# Designing a nanobody against phage protein p31

A methionine on a strand of the target lay at the heart of this binding site, offering a flexible, nonpolar side chain among charged neighbours. The target was putative protein p31 from Acyrthosiphon pisum secondary endosymbiont phage 1, and the binder was a nanobody. All structures and outcomes here were computed, and none was measured in an experiment.

Target sequence: MEIKVIENIEQFYRFFTDKAKVGYAMENNGEYQLKNNQLYVGVYEGLMLVGFFSIEFIRNKLIEVHPVFEPGFRGQYALAATKRFSNWLINNIHFSTVITYVPEKTPWGKVICQLMKMRKVGVIDNALTAGHHQINMTLYQVTKEELVNGWKQRR

Starting nanobody: EVQLVESGGGLVQPGRSLTLSCAASGFTSDYVLYGWYRQAPGKQRELVAAILRTRTEYADSVKGRFTISRDNAKNSIYLQMNSLRPEDTALYYCAARDVLTSETYYWGQGTQVTVSS

Computed backbone of the complex, before any changes:
Amino acid sequence: MEIKVIENIEQFYRFFTDKAKVGYAMENNGEYQLKNNQLYVGVYEGLMLVGFFSIEFIRNKLIEVHPVFEPGFRGQYALAATKRFSNWLINNIHFSTVITYVPEKTPWGKVICQLMKMRKVGVIDNALTAGHHQINMTLYQVTKEELVNGWKQRR
Amino acid sequence: EVQLVESGGGLVQPGRSLTLSCAASGFTSDYVLYGWYRQAPGKQRELVAAILRTRTEYADSVKGRFTISRDNAKNSIYLQMNSLRPEDTALYYCAARDVLTSETYYWGQGTQVTVSS
Repeated sequence: MEIKVIENIEQFYRFFTDKAKVGYAMENNGEYQLKNNQLYVGVYEGLMLVGFFSIEFIRNKLIEVHPVFEPGFRGQYALAATKRFSNWLINNIHFSTVITYVPEKTPWGKVICQLMKMRKVGVIDNALTAGHHQINMTLYQVTKEELVNGWKQRR
Repeated sequence: EVQLVESGGGLVQPGRSLTLSCAASGFTSDYVLYGWYRQAPGKQRELVAAILRTRTEYADSVKGRFTISRDNAKNSIYLQMNSLRPEDTALYYCAARDVLTSETYYWGQGTQVTVSS
């Protein structure tokens, strides 16, 4: 497992245009669109991109992070990748606080937030539209200090 | 027991083709990453082609010339090498890892490919 900034754009486009890989986090027919204000950090097995983390810079020191993984990689693998990514994030990105949103029907995202000791902030009603359905999202946060201290205690 | 046995190496002229085979046994997972690696004299071992389920990826140096494939019925992985160049001269290894359950790679013994006039 290797964590690095995505540089192979063709491979990345193939990854997120596959609705089976990304559709659980997507609106509008499961199409994922790259944004200029985001950084994409890949999870690699050799040459294979098996997941990624999007980083959106909301404010100078406030970032929003979302994991996206192939279905077979969403369990304990995604948790292990998130722990490695958190260490990468601490060492490579300037931030004070991370936020993320977990759709109410994605239980693996909630489990990861709990295992990462992220604090539940609240529920945002109708935050995600999927077809004719509205989905609530739970907002989580963690500070850089809490991330650093959490890793030291898990030793 | 996991076993990987390569075959199909040899001496070929530039511009010719060669097919490498890897007989793979002992895996029970659908998430085994198979790869062909090569090591030229005095160089580090490099991954040239990989297959995971139905997905394939290639190093830039071989893209468009090499093709990795898998035959599940024969438990075999193939590397079709077209338009061979002298810089493709190396010892070629088949490797495999169950990416969900293990950090351990299994390696074959290697098969020599020599591209020379």

Residues are numbered sequentially along each chain, not by an antibody scheme. In the starting model, binder Leu33, Leu52, Arg55 and Glu57 gathered around that methionine, Met48. Binder Tyr31, Val99 and Leu100 met a target loop bearing Phe73. Each step mutated the template, meaning the best design so far, in its binding loops, CDR1 to CDR3.

Step 1. Leu52Gly was a large predicted loss for binding. In the template, this CDR2 leucine rested against target Met48 and Phe73, linking the strand and loop of the site. With glycine, the binder could not be placed reliably. Removing the side chain probably took away nonpolar contact and may also have loosened CDR2.

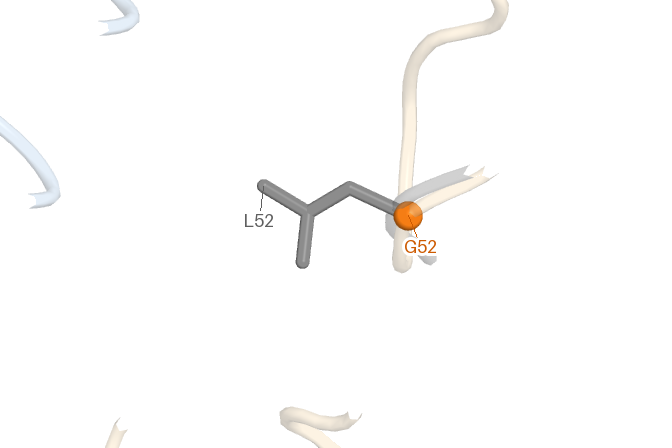
Leu52Gly, with the old binder overlaid on the new pose, the old side chain gray and the new residue orange; target residues, blue in the close-ups, are too distant to be drawn here. Throughout, dashed lines are the polar contacts of just the one model drawn; the text counts only contacts that most of the models share.

Step 2. Tyr31Leu was predicted to render the binder far less potent at binding than the template. The CDR1 tyrosine had lain against target Gly72 and Phe73, and the leucine variant found no dependable pose. Leucine is nonpolar but differently shaped, so it may have fitted this loop poorly in the starting arrangement.

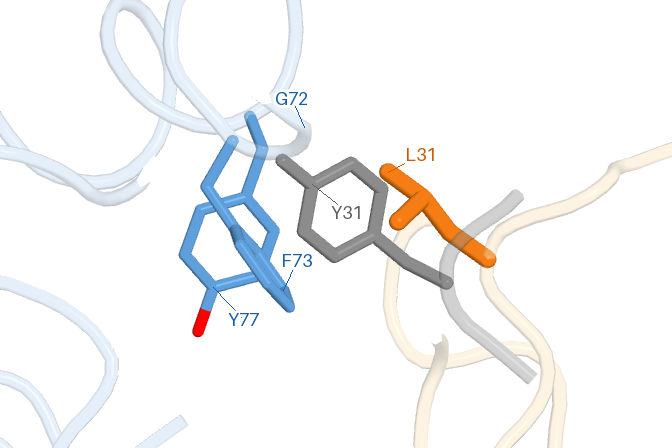
Tyr31Leu with target Gly72, Phe73 and Tyr77, the old binder overlaid on the new pose.

Step 3. Put simply, Arg55Gly made the modelled binder stick to the target much less tightly. This CDR2 arginine had formed a salt bridge with target Glu70, hydrogen-bonded to the backbone of Leu49 and leaned on Met48. Without it, the binder's position became uncertain. Those interactions apparently outweighed any repulsion from the nearby positive charge of target Lys21.

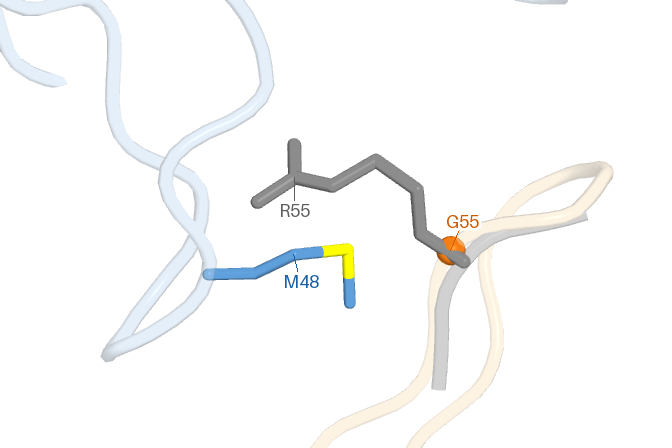
Arg55Gly with target Met48, the old binder overlaid on the new pose.

Step 4. The Leu52Asp variant showed a large loss of predicted affinity. The leucine's contacts with target Met48 and Phe73 again gave way to an unreliable pose. Burying a carboxylate beside nonpolar groups costs it its water without supplying a partner. Together with the glycine result, this suggested that the position needed a hydrophobic side chain, and the starting design remained the template.

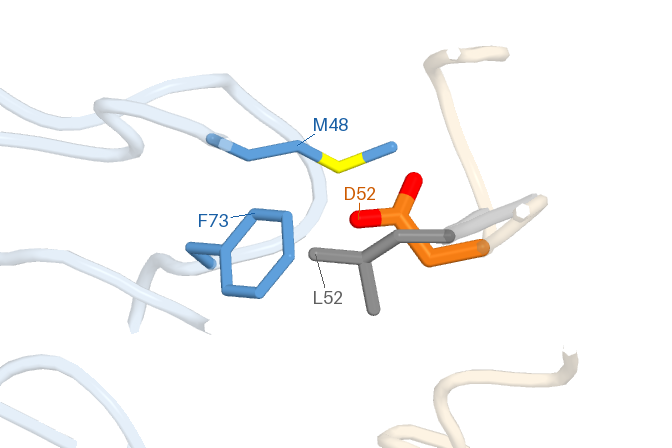
Leu52Asp with target Met48 and Phe73, the old binder overlaid on the new pose.

Step 5. The predicted consequence of Leu100Trp was greatly strengthened binding. The CDR3 leucine had touched target Phe73 and Tyr77, whereas tryptophan settled on Pro71 and Gly72, and the pose shifted. Proline and glycine offer a surface that a flat ring can cover well. Binder Tyr31 gained hydrogen bonds to target Glu70 and the Gly72 backbone, and binder Leu52 reached Glu70. Both left target Phe73, while binder Val99 left target Glu45. The benefit may therefore have come from reseating the interface as much as from the ring itself. This variant became the template.

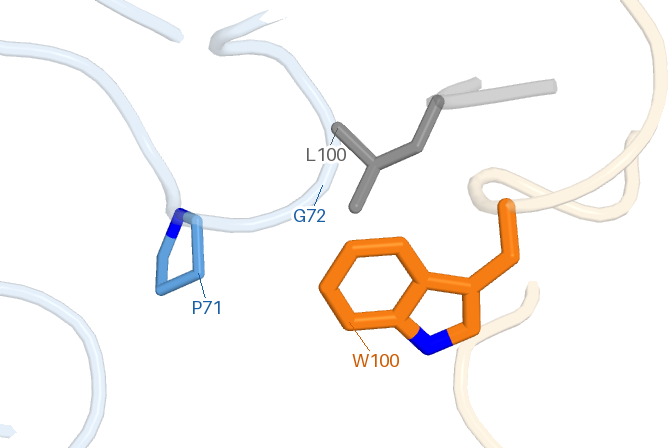
Leu100Trp with target Pro71 and Gly72, the old binder overlaid on the new pose.

Step 6. With Arg55Phe, the binder was predicted to fall far short of the template. The arginine now lay against target Arg14, Phe15 and Met48, while keeping its bonds to Glu70 and the Leu49 backbone. Phenylalanine yielded no trustworthy pose. Since glycine had also fared badly, arginine's charge and hydrogen bonding seemed to supply something that bulk could not, and it was retained.

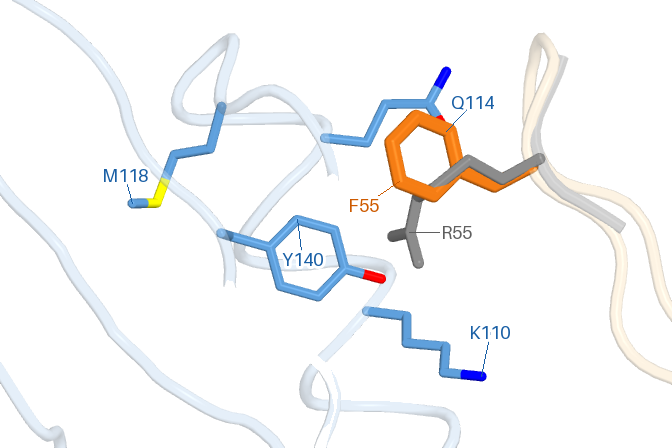
Arg55Phe with target Lys110, Gln114, Met118 and Tyr140, the old binder overlaid on the new pose.

Step 7. Tyr31Trp was a slight loss for computed binding. The larger ring spread along the target loop from Glu70 to Phe73 but lacked tyrosine's hydrogen bonds. Binder Leu52 regained target Phe73, while binder Trp100 lost its hold on Pro71 and Gly72. New packing may have nearly paid for what was surrendered, but the template kept its tyrosine.

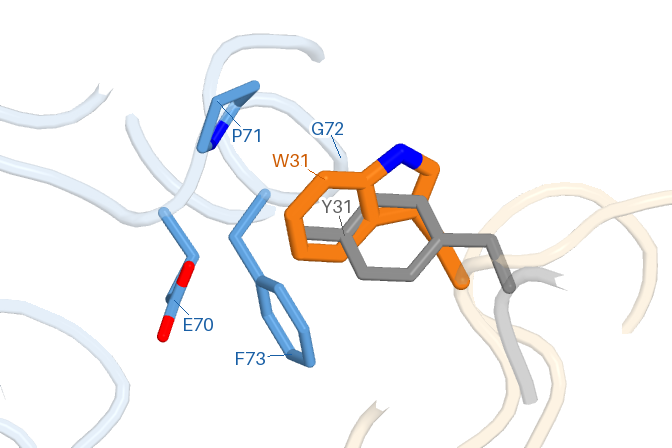
Tyr31Trp with target Glu70, Pro71, Gly72 and Phe73.

Step 8. Arg53Asn/Arg97Ser was expected to leave the binder far less potent at binding than the template. In CDR2, Arg53 had only grazed target Asp18, and asparagine merely brushed Asp18 and Lys19. In CDR3, Arg97 had formed a salt bridge with target Glu45 and touched Tyr77, whereas serine made no lasting contact. Binder Tyr31 also moved from target Glu70 and Gly72 to Lys19. The lost salt bridge was a plausible cause, but neither mutation was tested alone, and both were dropped.

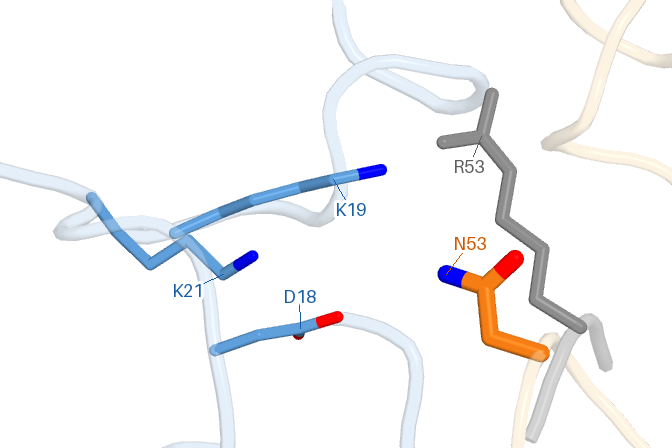
Arg53Asn with target Asp18, Lys19 and Lys21.

Step 9. In short, Glu57Thr made the binder's predicted grip much weaker. The CDR2 glutamate had paired with target Arg14 and lain against target Gln11, Leu47 and Met48. With threonine, no convincing pose emerged. A short, neutral side chain presumably could replace neither the reach nor the charge, so glutamate stayed.

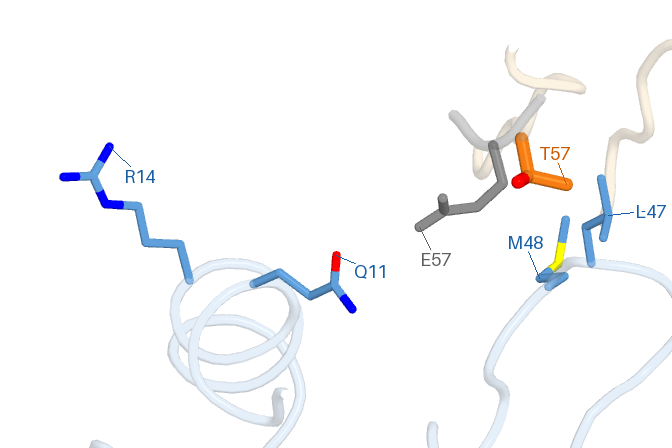
Glu57Thr with target Gln11, Arg14, Leu47 and Met48.

Step 10. The Tyr31Asn variant suffered a steep fall in predicted affinity. Asparagine still touched target Gly72, but the hydrogen bonds to Glu70 and the Gly72 backbone disappeared. Other contacts rearranged, with binder Arg55 gaining a salt bridge to target Asp18 and losing Phe15. A small polar amide may have been too short to bond as tyrosine did and too hydrophilic to pack well instead. It was not adopted.

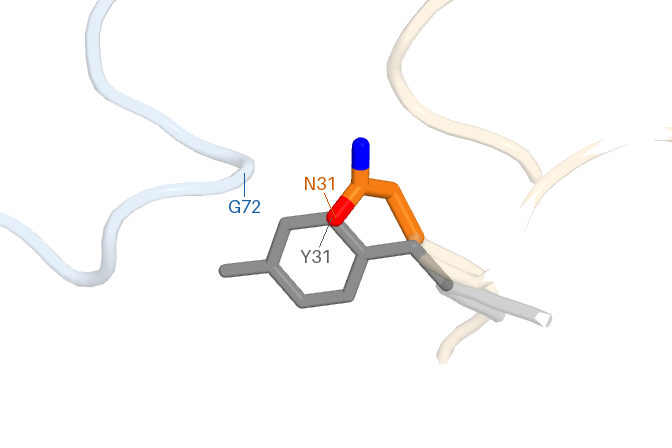
Tyr31Asn with target Gly72, the old binder overlaid on the new pose.

Step 11. Thr101Arg resulted in slightly strengthened binding in the model. Neither residue at this CDR3 position made a persistent contact with the target, so the contacts did not explain the small gain. The mutation joined Trp100 in the template.

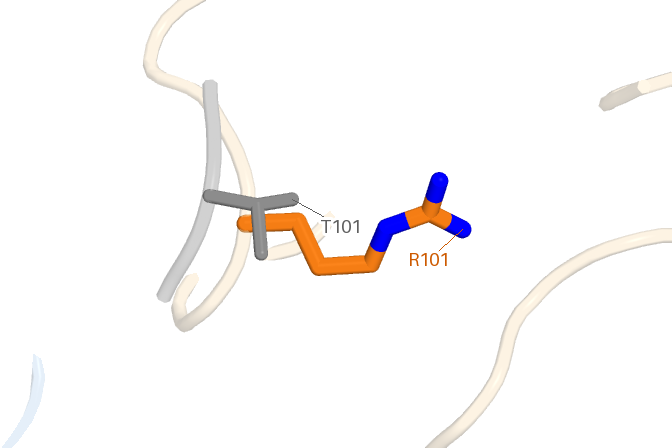
Thr101Arg, with no target residue near enough to be drawn.

Step 12. With Tyr58Leu/Trp100Asn, the binder was predicted to outperform the template. At CDR2 position 58, the old and new residues alike only skimmed target Leu47. At position 100, tryptophan's packing against target Pro71 and Gly72 was replaced by a hydrogen bond to the Gly72 backbone, a natural partner for an amide. Binder Tyr31 picked up Pro71 but lost its bond to Glu70, binder Leu52 regained Phe73, and binder Val99 traded Gly72 for Tyr77. A large ring at position 100 thus appeared dispensable, although neither mutation could be credited separately. Both were carried forward.

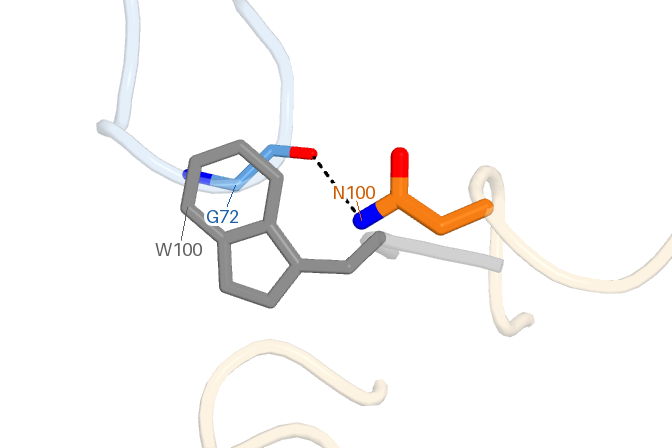
Trp100Asn with target Gly72, the old binder overlaid on the new pose.

Step 13. Tyr31Val was roughly binding-neutral in the prediction. Tyrosine had covered target Pro71 and Gly72, while valine covered Gly72 and Phe73. Binder Arg53 gained a salt bridge to target Glu70 and a hydrogen bond to the Pro71 backbone, perhaps offsetting losses that included binder Asn100's bond to Gly72. Tyrosine had already given up its Glu70 bond in this template, which may have made it easier to replace. Because leucine had been tried in a different setting, the contrast with step 2 could reflect either shape or context. The template was unchanged.

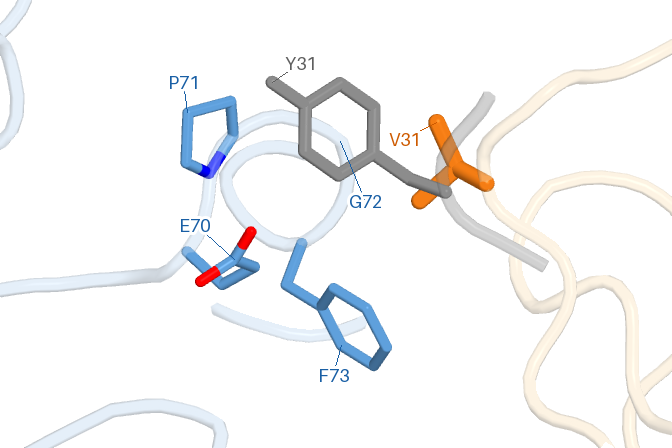
Tyr31Val with target Glu70, Pro71, Gly72 and Phe73.

Step 14. Ile51Phe was predicted to leave the binder about as potent at binding as the template. Both versions of this CDR2 residue made only glancing contact with target Met48, although binder Arg97 gained contact with target Tyr77. The position probably contributed too little to the interface for the ring to matter, and isoleucine was kept.

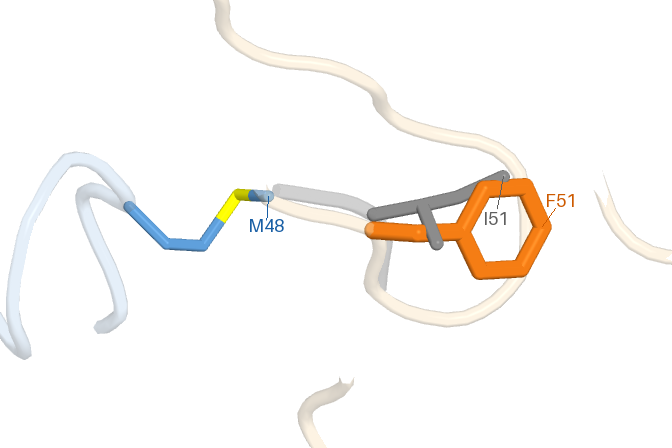
Ile51Phe with target Met48.

The best design overall came from step 12. It carried Tyr58Leu/Leu100Asn/Thr101Arg relative to the start, was predicted to bind far better, and had a confidently modelled interface.

Final nanobody: EVQLVESGGGLVQPGRSLTLSCAASGFTSDYVLYGWYRQAPGKQRELVAAILRTRTELADSVKGRFTISRDNAKNSIYLQMNSLRPEDTALYYCAARDVNRSETYYWGQGTQVTVSS

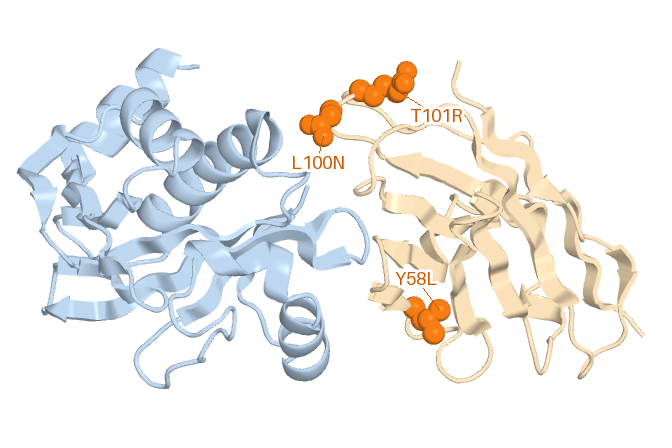
The whole final complex, with the target pale blue, the binder pale orange and the side chains of Tyr58Leu/Leu100Asn/Thr101Arg as orange spheres.

Against this target, the predictions favored a CDR2 that surrounded Met48 while pairing with the charges beside it. That meant a hydrophobic leucine at binder position 52, an arginine at 55 to reach target Glu70 and the Leu49 backbone, and a glutamate at 57 for target Arg14. Binder Arg97, paired with target Glu45, also looked worth keeping, though it was changed only alongside Arg53. Binder Leu33, Leu47, Val99 and Tyr105 made further contacts whose importance went untested.

At the target's Pro71 to Phe73 loop, the predictions allowed more variety. The better designs engaged Gly72 from binder position 100, through tryptophan packing or, alongside Leu58, an asparagine hydrogen bond. Nothing tried at position 31 surpassed tyrosine, although valine matched it in the final template and tryptophan came close in an earlier one. The models argued against leucine or asparagine at 31 in the settings tried, against glycine or a negative charge at 52, and against giving up the charged side chains at 55 and 57.